# Substitutions in a minibinder against a DMP19 domain protein

The target is the DNA mimic protein DMP19 C-terminal domain-containing protein from Gammaproteobacteria.

Target sequence: MAQEYPASYDAVSEKYEAVGFSNLSEKEQAIYTIWWLEAEVNNGGFHQYFWNSSGDHAAFALKSLNNIGATKTASLLQQAIDVAFNGKLPESRLERQNHLKIDEVSKMDKLGDLDSEFYEYSENFYEMLDAYVAK

Starting binder sequence: QPRFPIKRLEKDLQPDPEGIVREVFLLDGGELSPNAERAIAYLEERGYEVEVIIDLKRDKSYLKARLKQ

This is the structural model for those sequences.
Amino acid sequence: MAQEYPASYDAVSEKYEAVGFSNLSEKEQAIYTIWWLEAEVNNGGFHQYFWNSSGDHAAFALKSLNNIGATKTASLLQQAIDVAFNGKLPESRLERQNHLKIDEVSKMDKLGDLDSEFYEYSENFYEMLDAYVAK
Amino acid sequence: QPRFPIKRLEKDLQPDPEGIVREVFLLDGGELSPNAERAIAYLEERGYEVEVIIDLKRDKSYLKARLKQ
Repeated sequence: MAQEYPASYDAVSEKYEAVGFSNLSEKEQAIYTIWWLEAEVNNGGFHQYFWNSSGDHAAFALKSLNNIGATKTASLLQQAIDVAFNGKLPESRLERQNHLKIDEVSKMDKLGDLDSEFYEYSENFYEMLDAYVAK
Repeated sequence: QPRFPIKRLEKDLQPDPEGIVREVFLLDGGELSPNAERAIAYLEERGYEVEVIIDLKRDKSYLKARLKQ
């Protein structure tokens, strides 16, 4: 599966640095959050995604995946939230990190199974995102 | 080009309230990935001592770092 991200991400990233997340448009927020979901999971799995600041936007990423029609990917993210946090996404990065300490072996194994499913790239969610943004 | 720009590493490689930096990466062919190596170099340049744990079963590396001294 190709891992090419939308060309518009670079501009959205620059705008984010200038004005912050809440001042991005809804479509820009979708580009930003889906890109970081994919980047983090591809680099270190859902564990890394939730561990890092990208996880601050996990609820928005979930909503955006559903809005663009990427329902299989949204289901994986929801299952990862269920495994990692018993279905309740914490409000802070520190709380997410407390749930994700390495010594919880069974949780880390289950997240690894979801990572493997994500790496199938069974949905082309970047194509769906491009189509959504173009409307 | 690296997926993790240096600004993101600076943001995410910050110590917790106990002064410890932790991070996780997928392995690359059973070894440290280029992004994990960048993170280690970044931390060592800033005075951190970095412990690395390789978990071949989960295909991951874990970093744990604390300032020397």

Every structure and binding outcome here comes from computation rather than experiment.

## Variant 1

Q: Is binding better after the binder substitutions p.Arg22Phe and p.Tyr62Met, or not?

A: It is predicted to be far worse. In the starting binder, strand residue Arg22 lies against target Trp51 and shares a backbone hydrogen bond with it, while Tyr62, on another strand, rests on target Ile102. The variant cannot be placed reliably on the target, so its contacts are unknown and neither substitution can be singled out. The starting design is kept.

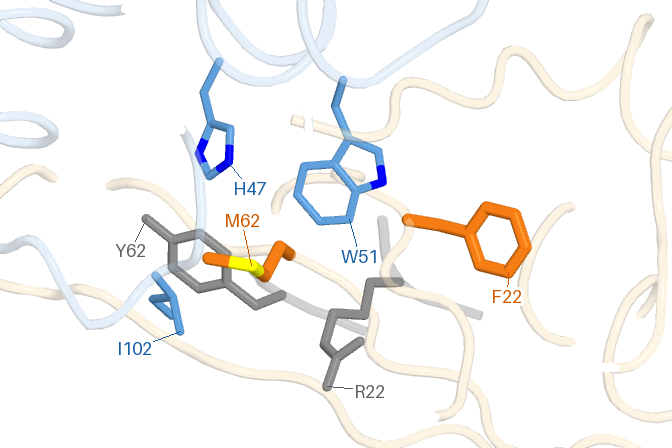
Binder p.Arg22Phe and p.Tyr62Met are laid onto the earlier pose, with old side chains gray, new ones orange, and target His47, Trp51 and Ile102 blue. Dashes in these pictures mark polar contacts in a single prediction; the description keeps to bonds found in a majority of the models.

## Variant 2

Q: What consequence do p.Arg8Gly and p.Glu23Ala have for binding?

A: Predicted binding becomes much stronger. Binder loop residue Arg8 gives up hydrogen bonds to target Tyr32 and Ser53, packing against Trp36 and a salt bridge with Glu40. Strand position 23 trades a hydrogen bond to target Asn52 for a faint contact with Trp51. Binder Phe4 also loses packing, while Arg58 gains a hydrogen bond to the backbone of target Ile102. With so much lost, the contacts do not explain the improvement. Both substitutions are carried forward.

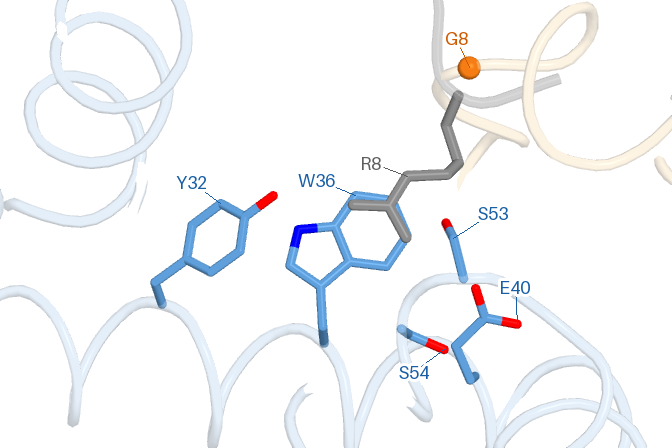
Binder p.Arg8Gly is shown with target Tyr32, Trp36, Glu40 and Ser53.

## Variant 3

Q: Will the target be bound less tightly after p.Arg3Tyr?

A: Yes, far less tightly, by prediction. Binder loop residue Arg3 only grazes target Asn42, and tyrosine finds no lasting contact. The binder shifts: its Phe4 and Lys11 meet target Trp36, but its Asp12 loses a salt bridge with target Arg93, and its Arg22 loses the hydrogen bond to target Trp51. These distant losses may account for the decline. Arg3 stays.

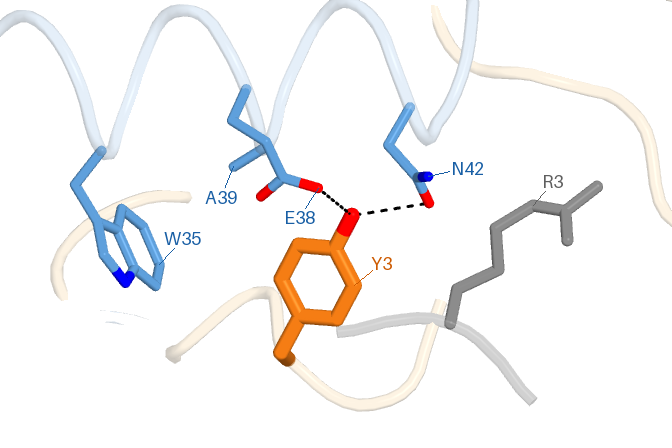
Binder p.Arg3Tyr is shown near target Trp35, Glu38, Ala39 and Asn42, with the old binder laid onto the new pose.

## Variant 4

Q: Would the variant with p.Lys7Glu and p.Leu26Phe outcompete the best design so far?

A: No, it is predicted to lose by a wide margin. Binder loop residue Lys7 has no stable target contact. Leu26, on the first strand, forms a backbone-to-backbone hydrogen bond with target Asn43 and nestles against Asn43, Gly44 and Tyr119. A rigid ring may fit poorly there, but the variant has no dependable pose, and the charge reversal could also be responsible. Neither substitution is kept.

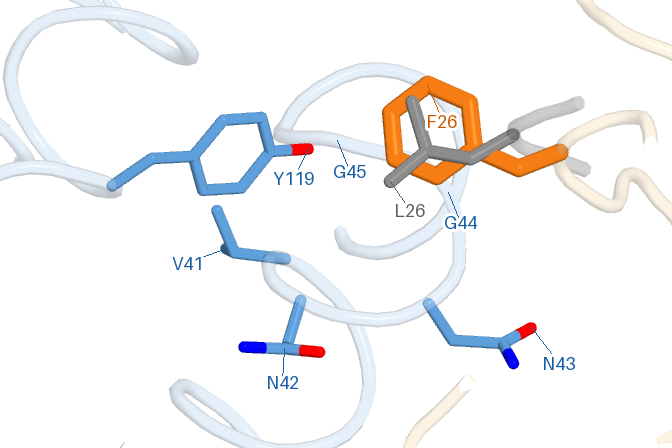
Binder p.Leu26Phe is shown with target Asn43, Gly44 and Tyr119.

## Variant 5

Q: Is the interaction likely to be reinforced by p.Phe25Val and p.Ile53Met?

A: No, it is expected to be severely undermined. Binder Phe25 only brushes target Asn43, Gly44 and Gln48, and binder Ile53 makes no regular contact. Both sit on strands and might support the binder's own fold, but the variant's placement is too uncertain for contacts to explain the loss. Both substitutions are dropped.

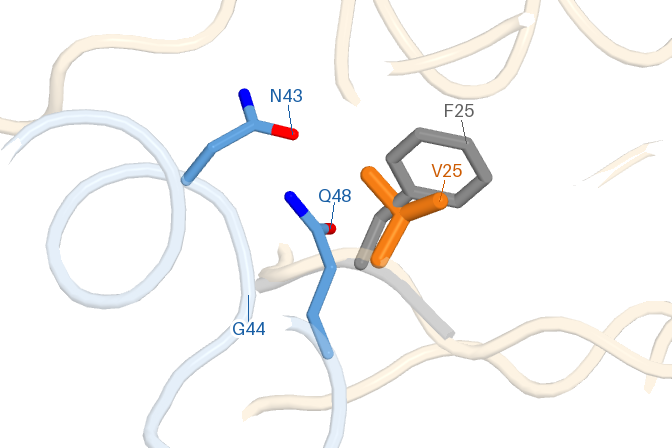
Binder p.Phe25Val is laid onto the earlier pose beside target Asn43, Gly44 and Gln48.

## Variant 6

Q: Is binding diminished in the variant with p.Val24Thr and p.Lys60Arg?

A: Yes, computed binding is greatly diminished. On the binder's strands, Val24 sits against target His47 and Gln48, and Lys60 forms a salt bridge with target Asp115. Threonine puts a hydroxyl into a packing site, while arginine keeps the charge in a bulkier group. No trustworthy pose emerges, and either change could be the cause. Val24 and Lys60 remain.

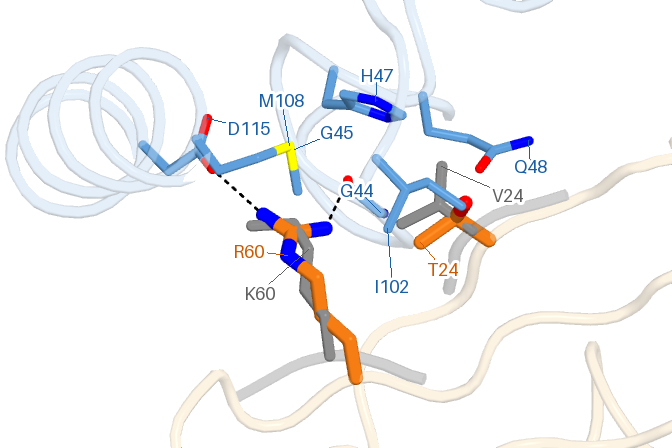
Binder p.Val24Thr and p.Lys60Arg are shown with target His47, Gln48 and Asp115.

## Variant 7

Q: Is binding better after p.Val24Ala and p.Asn35Glu, or not?

A: No, modelled binding is much worse. As the binder shifts, its position 24 leaves target His47 and Gln48 for Trp51 and Asn52, and its helix position 35 loses contact with target Asn43. Binder Lys11 gains hydrogen bonds to target Ser53 and Ser54, but binder Asp12 loses its salt bridge with target Arg93. Alanine may be too small to hold the strand in place, though its effect is not isolated. Neither substitution is retained.

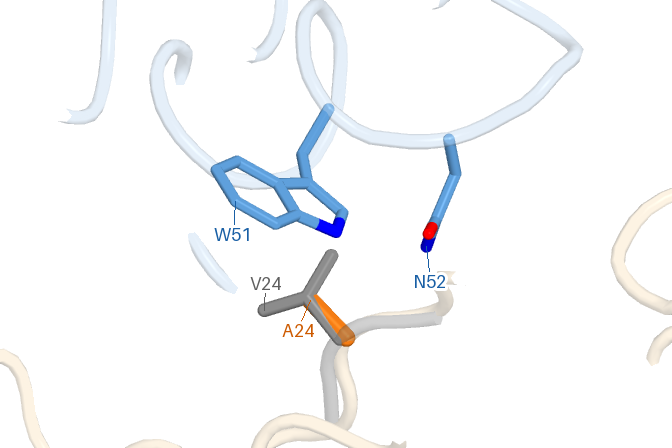
Binder p.Val24Ala is shown near target Trp51 and Asn52, with the old binder laid onto the new pose.

## Variant 8

Q: What consequence does p.Asp12Gln have for binding?

A: Predicted binding becomes far weaker. Binder loop residue Asp12 touches target Asn52, hydrogen-bonds to the side chain and backbone of Ser53, and holds Arg93 through a salt bridge and a backbone hydrogen bond. Glutamine would remove repulsion from nearby target Glu40, yet the variant finds no convincing pose. This network probably needs a short, negatively charged side chain. Asp12 stays.

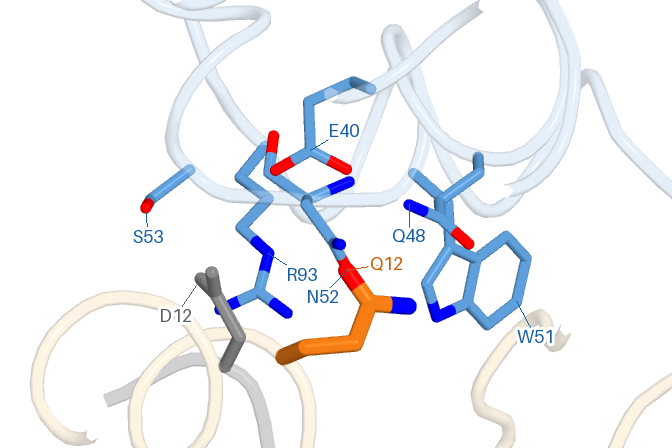
Binder p.Asp12Gln is laid onto the earlier pose among target Glu40, Asn52, Ser53 and Arg93.

## Variant 9

Q: Will the target be bound less tightly after p.Leu26Arg?

A: No, it is predicted to be bound more tightly. Binder Arg26 preserves the strand's backbone hydrogen bond with target Asn43 and the packing against Tyr119, and adds a hydrogen bond to the backbone of Asn42. Arginine's hydrocarbon stem plausibly does part of leucine's job while its polar tip reaches a backbone carbonyl. The substitution is carried forward.

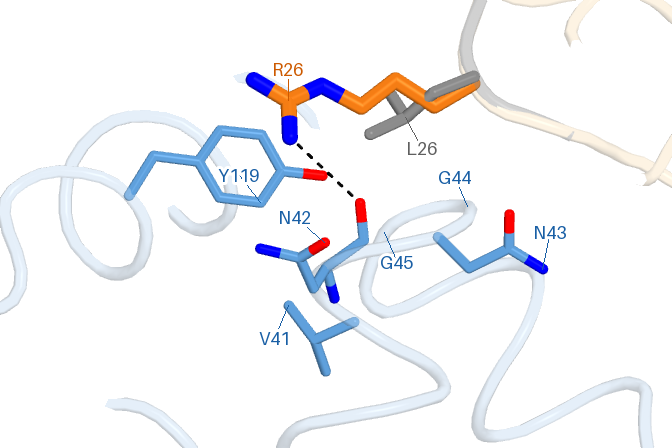
Binder p.Leu26Arg is shown with target Asn42, Asn43 and Tyr119.

## Variant 10

Q: Would the variant with p.Lys7Pro and p.Arg22Gln outcompete the best design so far?

A: Yes, the predictions suggest it would. Where binder Lys7 has no steady partner, Pro7 settles against target Trp35 and Trp36. Neighbouring binder Ile6 gains contact with target Trp36, Ala39 and Asn43. Binder Gln22 keeps arginine's packing and backbone hydrogen bond with target Trp51. Proline's ring suits aromatic surfaces and may steady the loop, although the two substitutions' contributions cannot be separated. Both are carried forward.

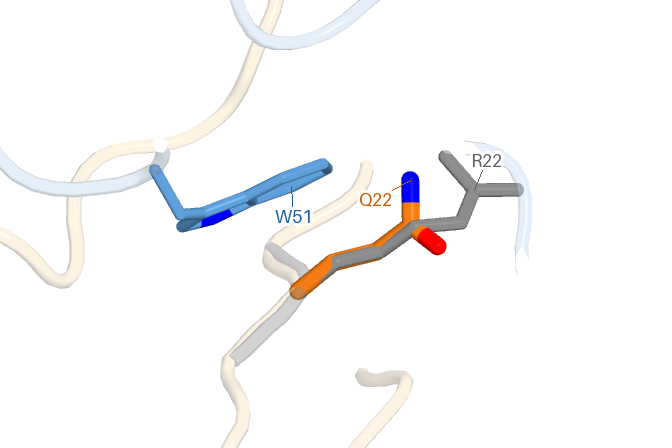
Binder p.Arg22Gln is shown with target Trp51.

## Variant 11

Q: Is the interaction likely to be reinforced by p.Arg3Lys and p.Asp12Lys?

A: No, the modelled interaction is badly undermined. In a shifted pose, binder Lys3 gains a salt bridge with target Glu38, but binder Lys12 leaves target Arg93 for Tyr32, Trp36 and Ser54. Binder Gln22 loses target Trp51, and binder Pro7 loses target Trp36. Removing the negative partner of target Arg93 is a likely cause, given variant 8, though position 3 may contribute. Both substitutions are dropped.

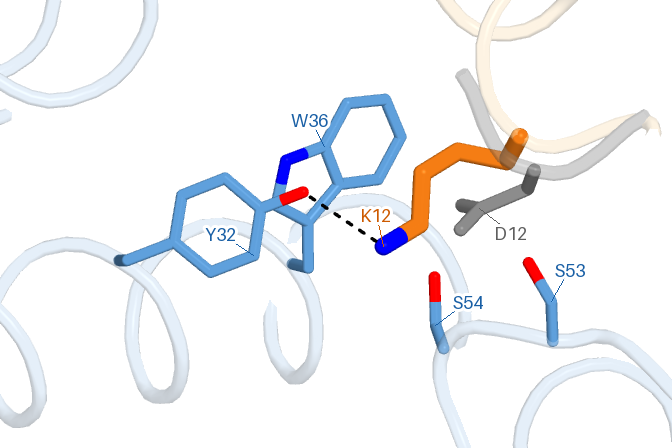
Binder p.Asp12Lys is shown near target Tyr32, Trp36, Ser53 and Ser54, with the old binder laid onto the new pose.

## Variant 12

Q: Is binding diminished in the p.Phe4Tyr variant?

A: No, predicted binding is about the same. Binder loop residue Phe4 only skims target Asn43. Tyrosine lies against target Trp35 and Ala39 and hydrogen-bonds to Glu38 and the Ala39 backbone. The added contacts bring no clear benefit, perhaps because the new hydrogen bonds merely replace those to water. Phe4 is kept.

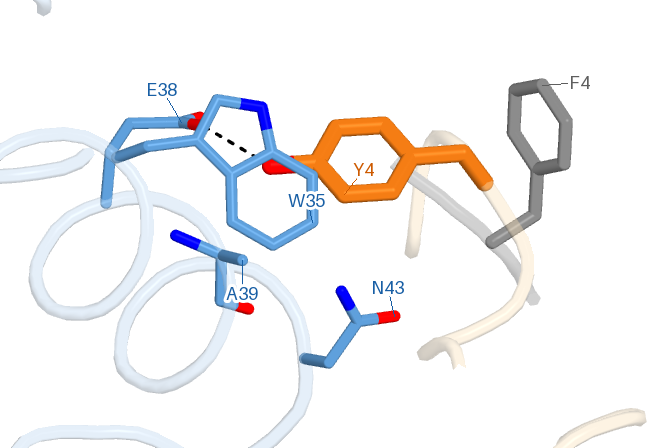
Binder p.Phe4Tyr is shown with target Trp35, Glu38, Ala39 and Asn43.

## Variant 13

Q: Is binding better after p.Asp12Gln, now that the binder carries Pro7, Gln22 and Arg26?

A: No, it is again predicted to be far worse. Binder Gln12 hydrogen-bonds to target Tyr32 and Ser53 and touches Trp36, but has no salt bridge with Arg93. The binder moves, parting its Pro7 from target Trp36 and breaking its Gln22 hydrogen bond to target Trp51. Neutral hydrogen bonding apparently cannot replace the charge pair. Asp12 is retained.

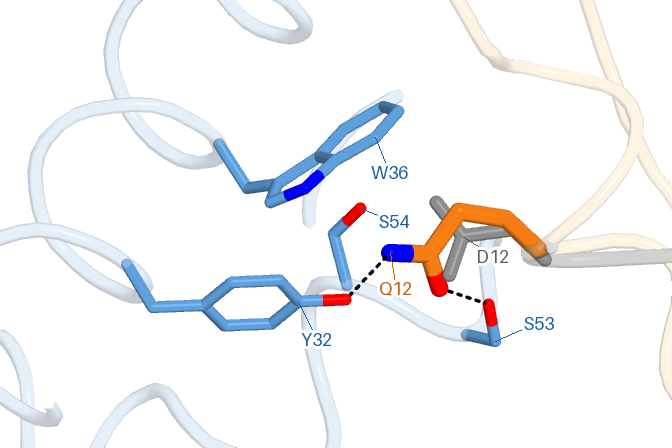
Binder p.Asp12Gln is shown near target Tyr32, Trp36 and Ser53, with the old binder laid onto the new pose.

## Variant 14

Q: What consequence does p.Val24His have for binding?

A: Computed binding becomes much weaker. Binder His24 keeps valine's contacts with target His47 and Gln48, reaches Trp51 and hydrogen-bonds to the Gln48 backbone. Binder Gln1 and Lys60 gain hydrogen bonds too, so the contacts do not explain the decline. Burying a larger, polar ring may be costly, and a preference for valine would also fit the threonine and alanine variants. Val24 stays.

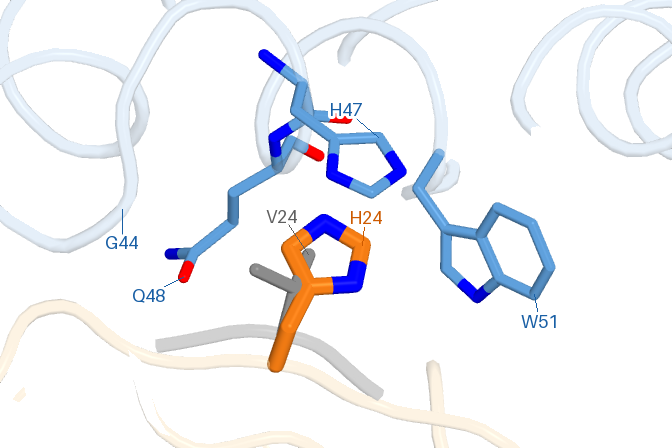
Binder p.Val24His is shown with target Gly44, His47, Gln48 and Trp51.

## Variant 15

Q: Will the target be bound less tightly after p.Pro2Tyr and p.Tyr62His?

A: Yes, less tightly, according to the prediction. Binder loop position 2 grazes target Asn42 with either side chain. Binder Tyr62 rests against target His47 and Ile102, whereas His62 holds neither, and binder Arg58 loses its hydrogen bond to target Ile102. The smaller, more polar ring at position 62 seems the likelier cause, but it is not tested alone. Neither substitution is kept.

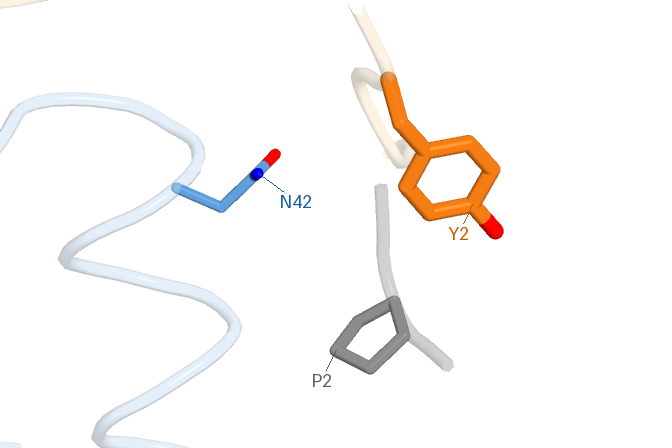
Binder p.Pro2Tyr is shown near target Asn42, with the old binder laid onto the new pose.

## Variant 16

Q: Would the variant with p.Arg3His and p.Lys57Gln outcompete the best design so far?

A: Plausibly not; they are predicted to be evenly matched. Binder Arg3 lightly touches target Asn42, and histidine similarly brushes Asn42 and Asn43. Binder Lys57 has only a marginal contact with target Asp109, which glutamine loses. Both loop charges seem dispensable here. The best design so far is unchanged.

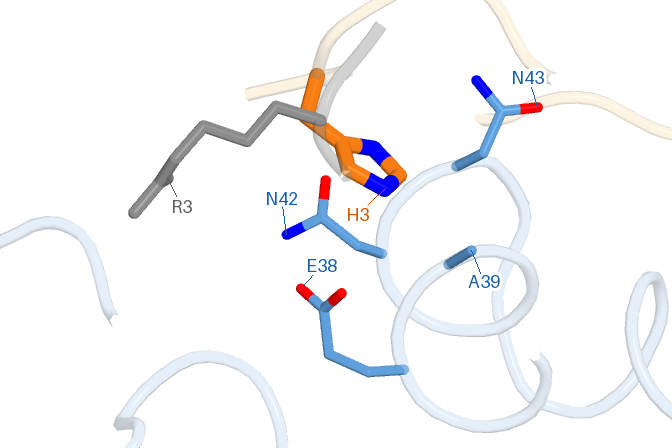
Binder p.Arg3His is shown with target Glu38, Ala39, Asn42 and Asn43.

## The best design overall

Variant 10 ranks highest, carrying p.Lys7Pro, p.Arg8Gly, p.Arg22Gln, p.Glu23Ala and p.Leu26Arg. It is predicted to bind far better than the starting design, with a confidently modelled interface.

Final binder sequence: QPRFPIPGLEKDLQPDPEGIVQAVFRLDGGELSPNAERAIAYLEERGYEVEVIIDLKRDKSYLKARLKQ

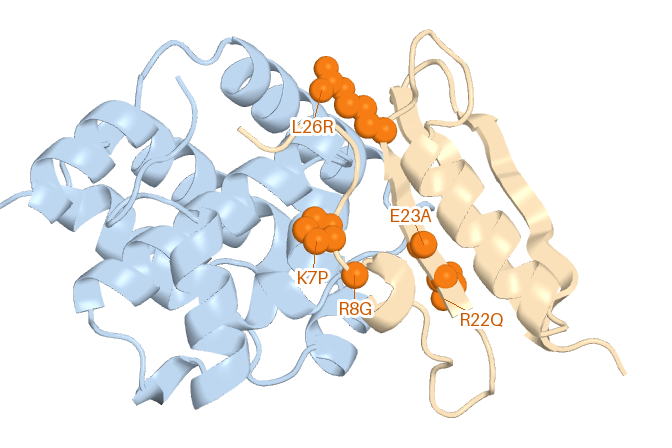
The final complex shows the target in pale blue and the binder in pale orange, with side chains that differ from the start as orange spheres.

## What this target wants from a binder

The predictions favor aspartate at binder position 12, linking target Ser53 and Arg93. Along the binder's first strand, they favor compact, nonpolar Val24 against target His47 and Gln48, and Arg26 reaching the target's Asn42 backbone while contacting Asn43 and Tyr119. Binder position 22 can engage target Trp51 with either glutamine or arginine.

Other preferences rest on modelled contacts and paired substitutions, so they are less certain. Nonpolar binder Ile6 and Pro7 cover the target's Trp35 and Trp36 patch, aromatic Tyr62 meets target His47 and Ile102, and positive Lys60 pairs with target Asp115. Binder Arg58 hydrogen-bonds to the target's Ile102 backbone, and the small binder residues Gly8 and Ala23 are favored as a pair.

The predictions argue against glutamine or lysine at binder position 12, smaller or more polar residues at 24, and tyrosine at 3. They also warn against judging a substitution by its added contacts: every variant that shifts the pose and breaks the backbone hydrogen bond to target Trp51 fares far worse, despite gains elsewhere.